Student: The target is the TRAM domain of ribosomal protein uS12 methylthiotransferase RimO from Thermus thermophilus: QRFVGKTLEVLVDELPEPGLAVGRTYRDSPGIDGVVYVETDGTVRVGERIPVRILRADTYDLHGVQA

The starting binder is a nanobody: QVQLQESGGGLVQAGGSLTLSCAVSGLIFDIAKMGWFRQAPGKEREFVAAIGILLGTAYYTDSVKGRFTISRDNAKNTVFLQMNSLKPEDTAVYYCAALDFSSIKHSRPGEGYDYWGQGTQVTVSS

Computed backbone of the complex, before any changes:
């Protein structure tokens, strides 16, 4: 997985639950068609750009943690 | 997939303490949050506490702040709820629950948890 272990900038689209965010990276990423799911520190707002360490990738999506 | 097994419930006098444990097994690296919920007879299940698995940030309902502490032991894949200064209104079945990363975008606060334990009874007597 070429993004696992890297920190990407993620634009937060939704905060479906405290401490969790759904967003997208601005970088072009062949093979990534979906979104980035992020554990956050609970202070993040929709529209914010945050650094996210990518821990896992599946077929469509990335999963990570706010860096 | 993910299995949750609670322990530590029981009968305790008001003002007493209990520690609940939730052992987590299976494909656990997909789990984003763990939480504790409770349900008293005749009431809807309510959120008590949650912890983000990677950052460890804890969240509590107002009625338990200062009295309950959620924590995780990463080496044992176990989540704890330390309950101090217990009151009769804390009497309930307590459930451990886990929220999968892939379910985040469809979840509502306190509703969309994917995996649930069987529950453990906590009874606080006067």
């Amino acid at each position: 997985q070429r993004f696992v272990g890297k920190t990407l900038e993620v634009l937060v689209d939704e905060l479906p639950e405290p401490g969790l965010a759904v967003g997208r990276t601005y970088r072009d990423s062949p093979g990534i068609d979906g979104v980035v799911y992020v554990e956050t520190d609970g202070t993040v707002r929709v529209g914010e750009r945050i650094p996210v360490r990518i821990l896992r990738a599946d077929t469509y999506d990335l999963h990570g943690v706010q860096a | 997939q993910v299995q949750l097994q609670e322990s530590g419930g029981g009968l305790v006098q008001a003002g007493g303490s209990l520690t609940l444990s939730c052992a987590v097994s299976g494909l656990i690296f997909d789990i984003a949050k763990m939480g504790w919920f409770r349900q008293a007879p005749g009431k809807e299940r309510e959120f008590v506490a949650a912890i983000g698995i990677l950052l460890g940030t804890a969240y509590y309902t107002d009625s338990v702040k200062g009295r309950f502490t959620i924590s995780r032991d990463n080496a044992k894949n176990t989540v704890f709820l330390q309950m101090n200064s217990l009151k009769p209104e804390d009497t309930a079945v307590y459930y451990c629950a886990a929220l999968d990363f892939s379910s985040i975008k469809h979840s509502r606060p306190g509703e969309g948890y994917d995996y649930w334990g069987q529950g453990t009874q906590v009874t606080v007597s006067s």

Where do they meet?

Tutor: The site spans target strands carrying Leu20, Tyr37, Glu39, Arg56, His63 and Val65, plus loops at Leu15 to Gly19 and Thr40 to Gly42. All three of the nanobody's CDR loops reach it. Numbering runs sequentially along each chain, without an antibody scheme. All structures and binding effects here are computed, not measured. Each candidate is made from the best design so far, the incumbent, and compared with it. Edits always name binder residues.

Student: What does Lys33Asn do? This CDR1 lysine touches the target's Glu17 and Leu20, forms a salt bridge with Glu17, and hydrogen-bonds to the Pro18 backbone.

Tutor: Predicted affinity is about unchanged, so the incumbent stays. Asparagine keeps only the backbone bond, while the binder's Phe47 and Tyr59 gain contacts with the target's Pro18 and Gly42, respectively. Those may offset the lost salt bridge.

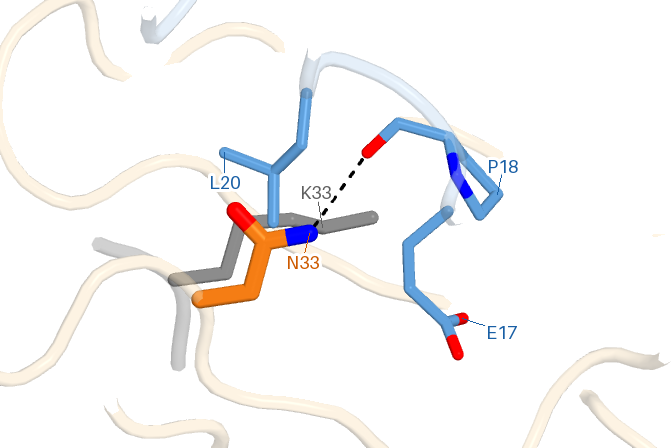
Lys33Asn near the target's Glu17, Pro18 and Leu20, with the old side chain gray, the new one orange and target residues blue. Throughout, dashed lines are the polar contacts of just the one model drawn; a bond that most other predictions lack is treated as absent in the text.

Student: What about Ala32Arg/Gly52Arg? Ala32 in CDR1 grazes the target's Leu20 and Glu39, and Gly52 in CDR2 grazes Glu39.

Tutor: The candidate is predicted to bind far worse, and the model cannot place it reliably. Two long side chains may overcrowd the interface despite the acidic residues nearby, but this pair cannot show which is responsible.

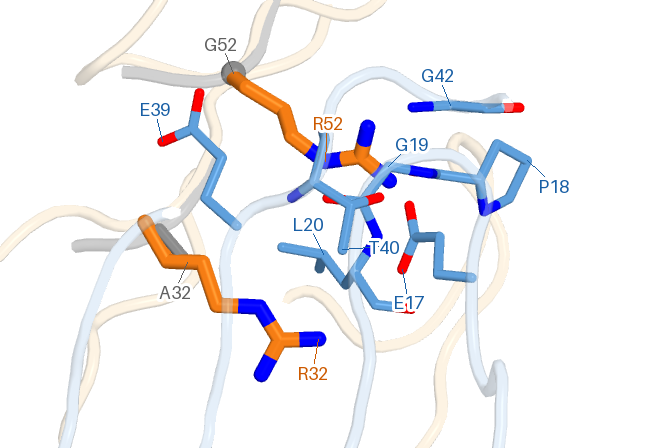
Ala32Arg/Gly52Arg laid onto the earlier pose, near the target's Glu17, Leu20 and Glu39.

Student: And Gly52Phe alone, at that same glycine beside the target's Glu39?

Tutor: It is far inferior by the score, with no dependable binding arrangement. Glycine has no side chain, and there may be no room here for a ring.

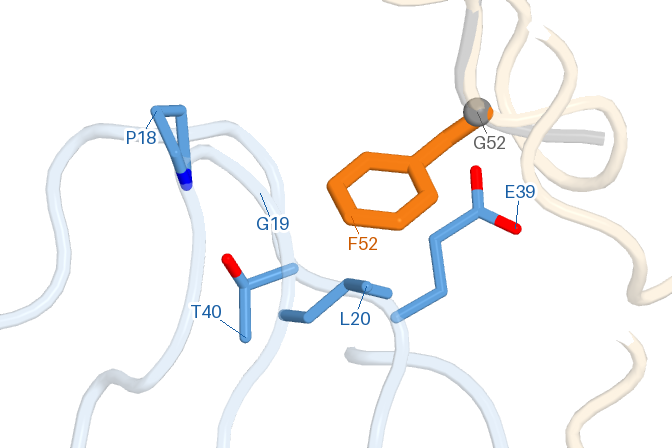
Gly52Phe laid onto the earlier pose, near the target's Gly19, Leu20 and Glu39.

Student: How does Gly52Asn/Phe101His fare? Besides that glycine, it replaces a CDR3 ring resting against the target's Tyr37, Val38 and His63.

Tutor: Predicted affinity falls sharply, and the complex becomes uncertain. Asparagine could crowd position 52, or the more polar histidine could suit the aromatic patch poorly. The effects are not separated here.

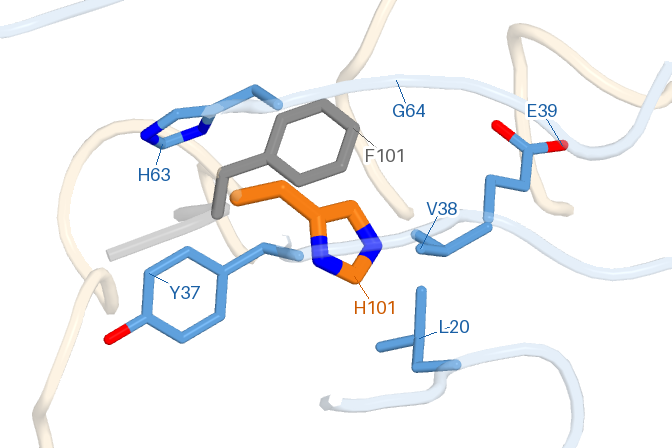
Phe101His in the double variant, laid onto the earlier pose near the target's Tyr37, Val38 and His63.

Student: Consider Leu54Val in CDR2. The leucine contacts the target's Glu39, Leu55 and Val65, and makes a backbone hydrogen bond to Glu39.

Tutor: This is predicted to bind better and becomes the incumbent. Valine keeps the backbone bond and the Val65 contact but gives up the other packing, while the binder's Tyr59 reaches the target's Gly42. The contacts alone don't explain the gain; perhaps the compact, beta-branched side chain helps the loop settle.

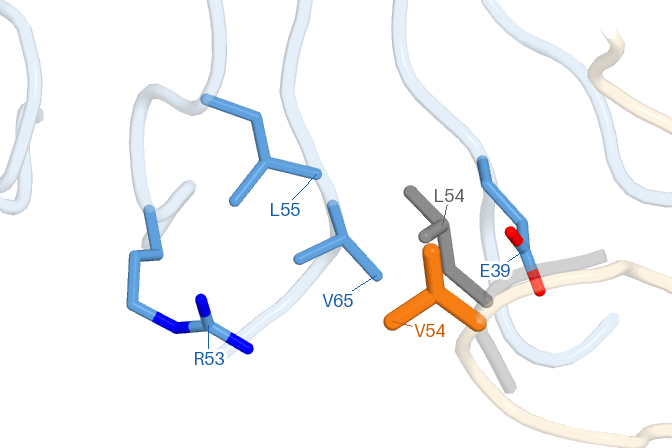
Leu54Val near the target's Glu39, Leu55 and Val65.

Student: What happens with Leu55Glu? The binder's Leu55 also makes a backbone bond to the target's Glu39, and nestles against Glu39, Thr40, Asp41 and Val65.

Tutor: The candidate is much less likely to bind, by the model, which finds no convincing placement. The edit probably sacrifices a close nonpolar fit, and it brings a negative charge near two acidic residues.

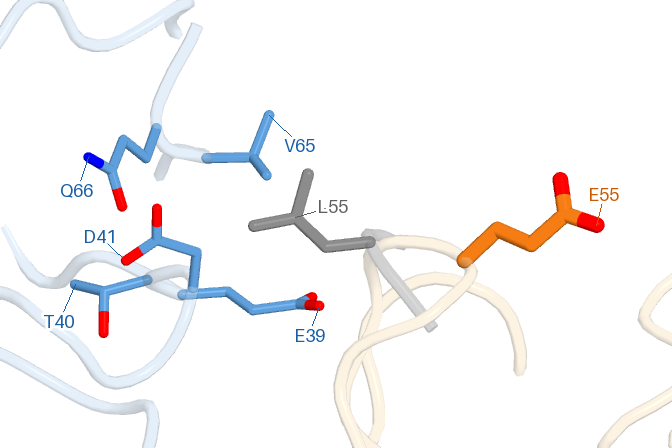
Leu55Glu laid onto the earlier pose, near the target's Glu39, Thr40, Asp41 and Val65.

Student: What about Gly52Arg by itself, where the glycine lightly brushes the target's Glu39?

Tutor: Predicted affinity drops steeply, and no reliable complex emerges. This edit is therefore damaging even without Ala32Arg. Any attraction to Glu39 seems unable to make up for the bulk.

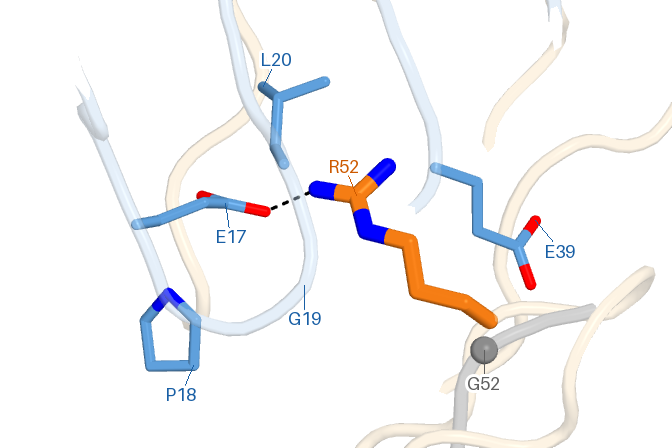
Gly52Arg near the target's Pro18, Leu20 and Glu39.

Student: And Phe101Tyr? In the current incumbent, the ring lies against the target's Tyr37 and His63.

Tutor: It is about level by the score, and the incumbent stands. Tyrosine keeps both contacts. Elsewhere, the binder's Phe29 gains the target's Arg56, and its Tyr59 loses Gly42. The added hydroxyl appears tolerated but brings no evident benefit.

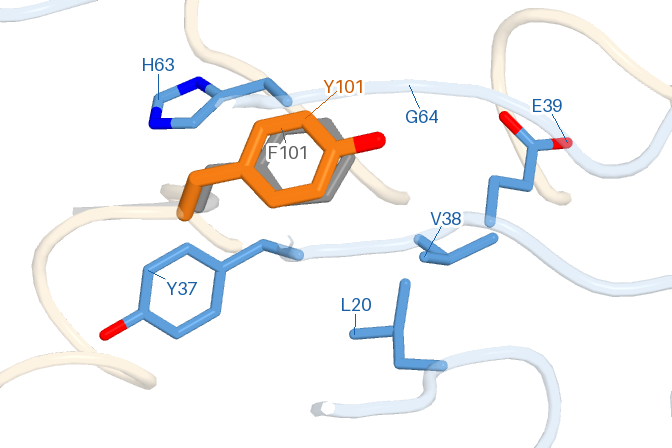
Phe101Tyr near the target's Tyr37 and His63.

Student: How about Leu55Val, replacing the leucine that meets the target's Glu39, Thr40, Asp41 and Val65?

Tutor: It is predicted to bind far worse, with its position on the target unresolved. Being nonpolar is apparently not enough. Valine is shorter and branches closer to the backbone, so it may fail to fill the space leucine occupies.

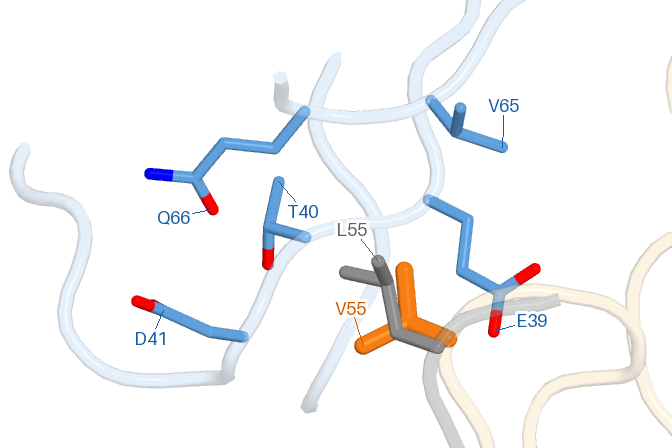
Leu55Val near the target's Glu39, Thr40, Asp41 and Val65.

Student: What of Leu55Gln/Ile104Val? It changes that leucine again, along with a CDR3 isoleucine touching the target's Pro16, Leu20 and Tyr37.

Tutor: The pair is far inferior by the score and yields no trustworthy pose. A polar replacement for leucine fits the pattern of losses at position 55, though shortening Ile104 could contribute too.

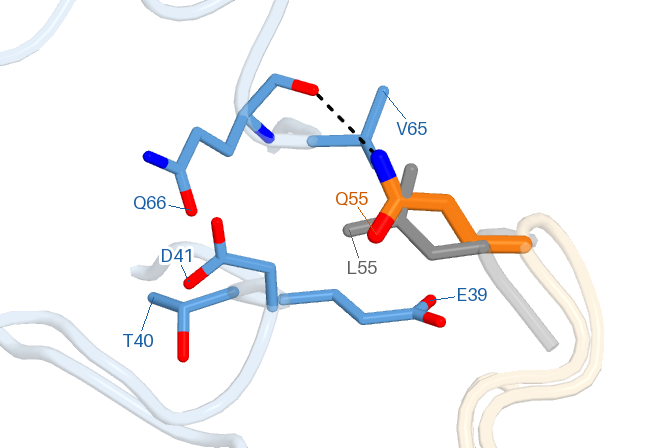
Leu55Gln in the double variant, near the target's Glu39, Thr40, Asp41 and Val65.

Student: What does Phe101Gly do, removing the ring that meets the target's Tyr37 and His63?

Tutor: Predicted affinity falls. Glycine makes a backbone hydrogen bond to His63, but the ring's packing is gone, and the binder's Leu99 loses the target's Glu17. Since tyrosine holds level here, an aromatic surface seems worth more than that new bond.

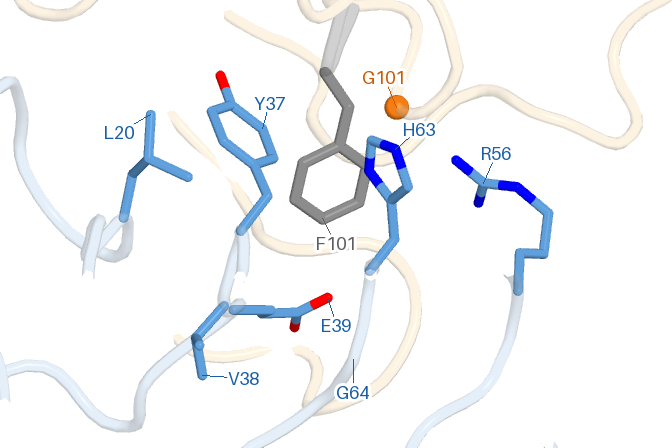
Phe101Gly near the target's Tyr37 and His63.

Student: And Tyr59Thr/Ile104Phe? Tyr59 in CDR2 covers the target's Pro18, Gly19 and Gly42, while Ile104 meets Pro16, Leu20 and Tyr37.

Tutor: This one is less likely to bind, by the model. Phenylalanine keeps isoleucine's partners and adds Val22, but threonine retains only Pro18. The binder's Leu55 and Leu99 also lose the target's Asp41 and Glu17, respectively. Either lost tyrosine coverage or a shift caused by the larger residue at 104 could be responsible.

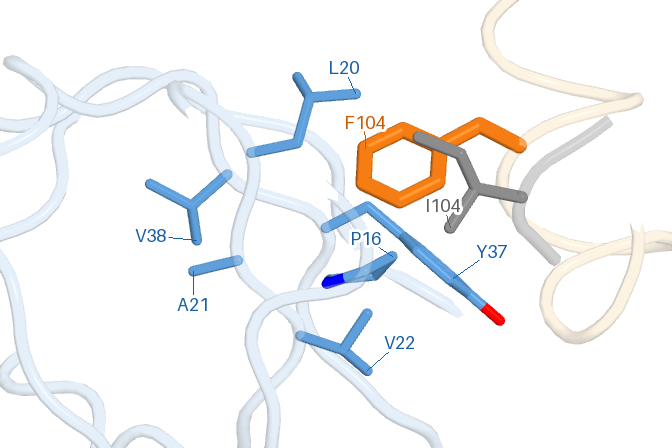
Ile104Phe in the double variant, near the target's Pro16, Leu20, Val22 and Tyr37.

Student: Take Asp30Gln in CDR1. The aspartate forms a salt bridge with the target's Arg56.

Tutor: It is predicted to bind worse. Glutamine makes only glancing contact with Arg56, and the binder's Leu99 and Phe101 lose the target's Glu17 and Tyr37, respectively. The longer, neutral side chain seems poorly placed to engage the arginine.

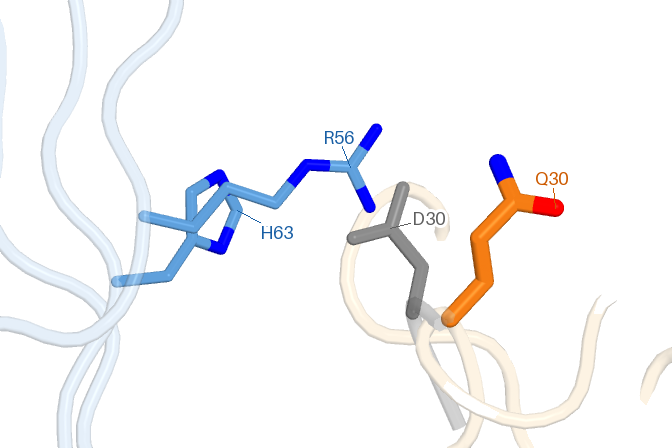
Asp30Gln near the target's Arg56 and His63.

Student: What about Gly56Lys? This CDR2 glycine only skims the target's Glu39.

Tutor: The candidate is inferior by the score. Lysine likewise only skims Glu39, forming no salt bridge. The binder's Phe101 gains Glu39 but loses Tyr37, its Asp30 loses the bridge to Arg56, and its Leu99 loses Glu17. Replacing glycine may alter the loop and shift the whole binder.

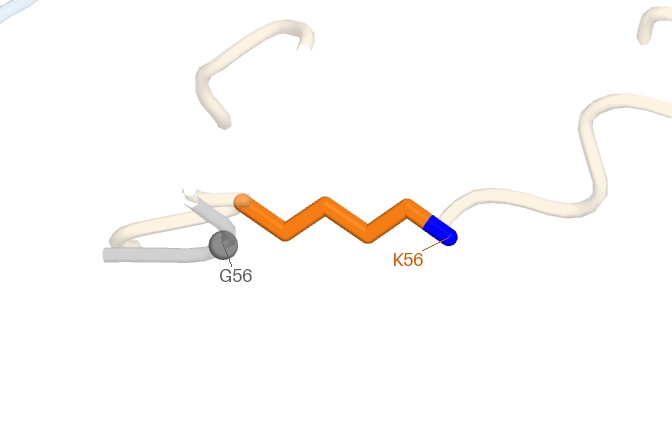
Gly56Lys, with no target residue close enough to be drawn.

Student: How does Gly52Asn do alone, at the glycine just touching the target's Glu39?

Tutor: Predicted affinity falls a long way, again without a credible pose. Even a modest polar side chain fares like arginine and phenylalanine. That suggests very little space, or a backbone shape that needs glycine. It also means the earlier loss cannot be pinned on Phe101His.

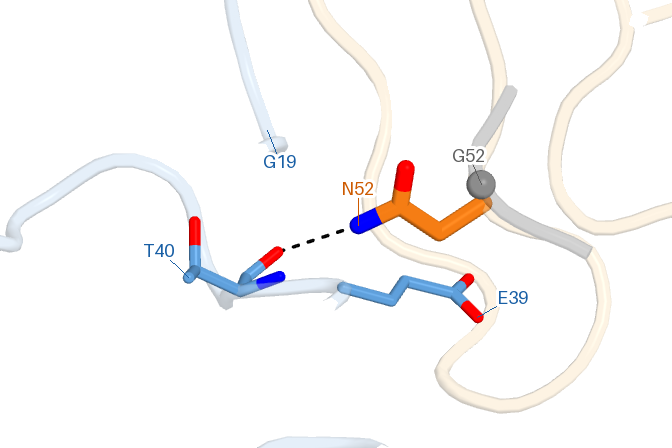
Gly52Asn near the target's Gly19, Glu39 and Thr40.

Student: And Asp30Asn, at the aspartate that pairs with the target's Arg56?

Tutor: It is predicted to bind about as well, so the incumbent remains. Asparagine lies against Arg56 and hydrogen-bonds to it. Set beside glutamine, this suggests that a short polar side chain matters more than the negative charge.

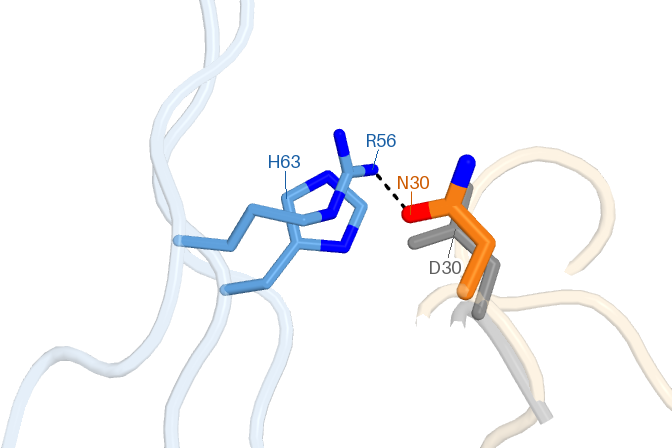
Asp30Asn near the target's Arg56 and His63.

Student: What comes of Leu99Ile in CDR3? The leucine contacts the target's Glu17 and Leu20.

Tutor: Predicted affinity rises, and this becomes the incumbent, with Val54 retained. Isoleucine keeps both partners, while the binder's Phe29 gains contact with the target's Arg56. The different branching may seat the binder better, though the local contacts show no clear cause.

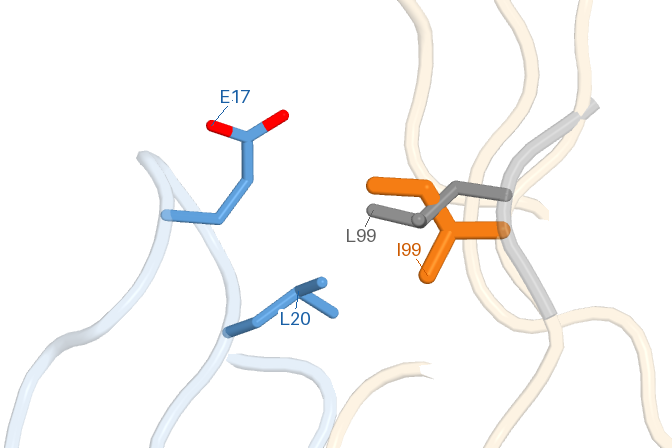
Leu99Ile near the target's Glu17 and Leu20.

Student: What about Thr57Asn? This CDR2 threonine makes faint contact with the target's Thr40 and Asp41.

Tutor: It is less likely to bind, by the model. Asparagine rests against Asp41, but the binder's Phe29 loses the target's Arg56. A closer contact on one side may unsettle the other.

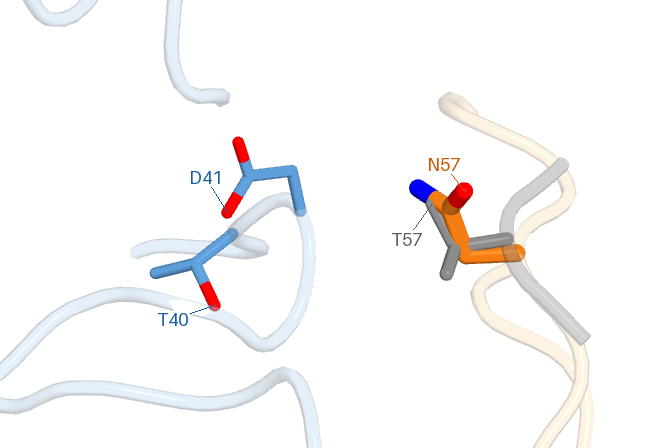
Thr57Asn near the target's Thr40 and Asp41.

Student: And Lys105Pro/Pro109Gly in CDR3? Lys105 touches the target's Tyr37 and forms salt bridges with Asp58 and Asp61, while Pro109 has no lasting target contact.

Tutor: The candidate is superior by the score and takes over as incumbent. Pro105 gives up the salt bridges and sits against Val22 and Tyr37. Gly109 still has no stable contact, but the binder's Arg108 now reaches the target's Pro16. Moving the rigid proline may reshape the loop to suit this nonpolar patch, although neither edit can be credited alone.

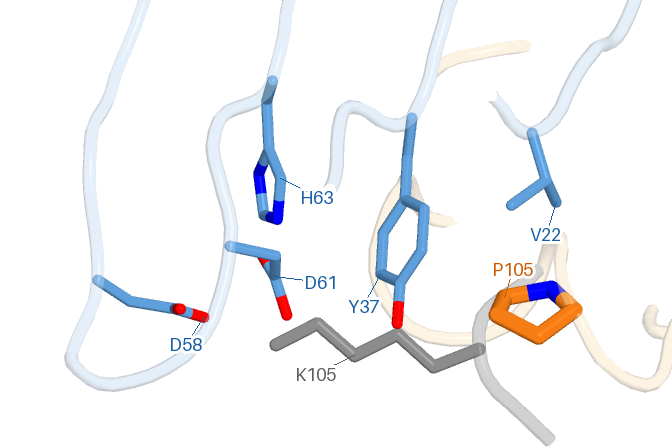
Lys105Pro in the double variant, near the target's Val22, Tyr37, Asp58 and Asp61.

Student: Which design is best overall?

Tutor: The one carrying Leu54Val/Leu99Ile/Lys105Pro/Pro109Gly. It is predicted to bind far better than the start, and its interface is modelled with confidence.

Its sequence is: QVQLQESGGGLVQAGGSLTLSCAVSGLIFDIAKMGWFRQAPGKEREFVAAIGIVLGTAYYTDSVKGRFTISRDNAKNTVFLQMNSLKPEDTAVYYCAAIDFSSIPHSRGGEGYDYWGQGTQVTVSS

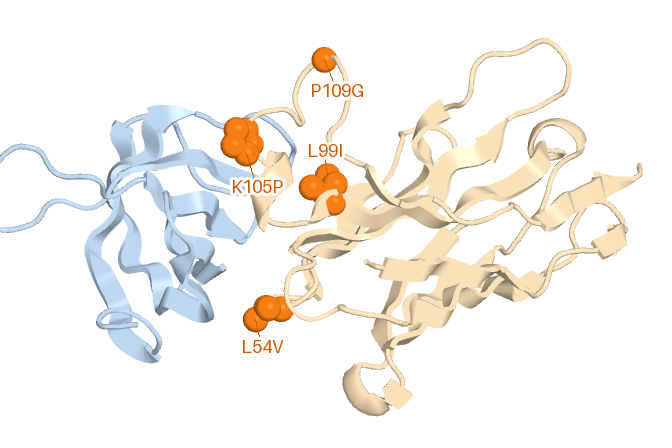
The whole final complex, with the target pale blue, the binder pale orange and side chains that differ from the start as orange spheres.

Student: So what does this target want from a binder?

Tutor: The predictions favor a closely fitted CDR2, with binder residues 53 to 55 making backbone hydrogen bonds to the target's Glu39. They favor glycine at 52, compact valine at 54 against the target's Val65, and leucine at 55 reaching Glu39, Thr40, Asp41 and Val65.

In CDR3, they favor nonpolar coverage of the target's Leu20, Val22 and Tyr37: isoleucine at 99, phenylalanine or tyrosine at 101, and, in the best design, Ile104 and Pro105, with Gly109 further along the loop. That design also keeps Tyr59 over the target's Pro18 and Gly19, and pairs Arg108 with the target's Glu14.

In CDR1, position 30 suits aspartate or asparagine facing the target's Arg56, while 33 accepts lysine or asparagine bonded to the target's Pro18 backbone. Salt bridges at 30, 33 and 105 each appear dispensable in the variants tried.

Above all, the predictions argue against adding a side chain at binder position 52 or replacing leucine at 55. They also disfavor removing the ring at 101, glutamine at 30, lysine at 56 and asparagine at 57. Although the site is rich in acidic residues, shape appears to matter more than added positive charge.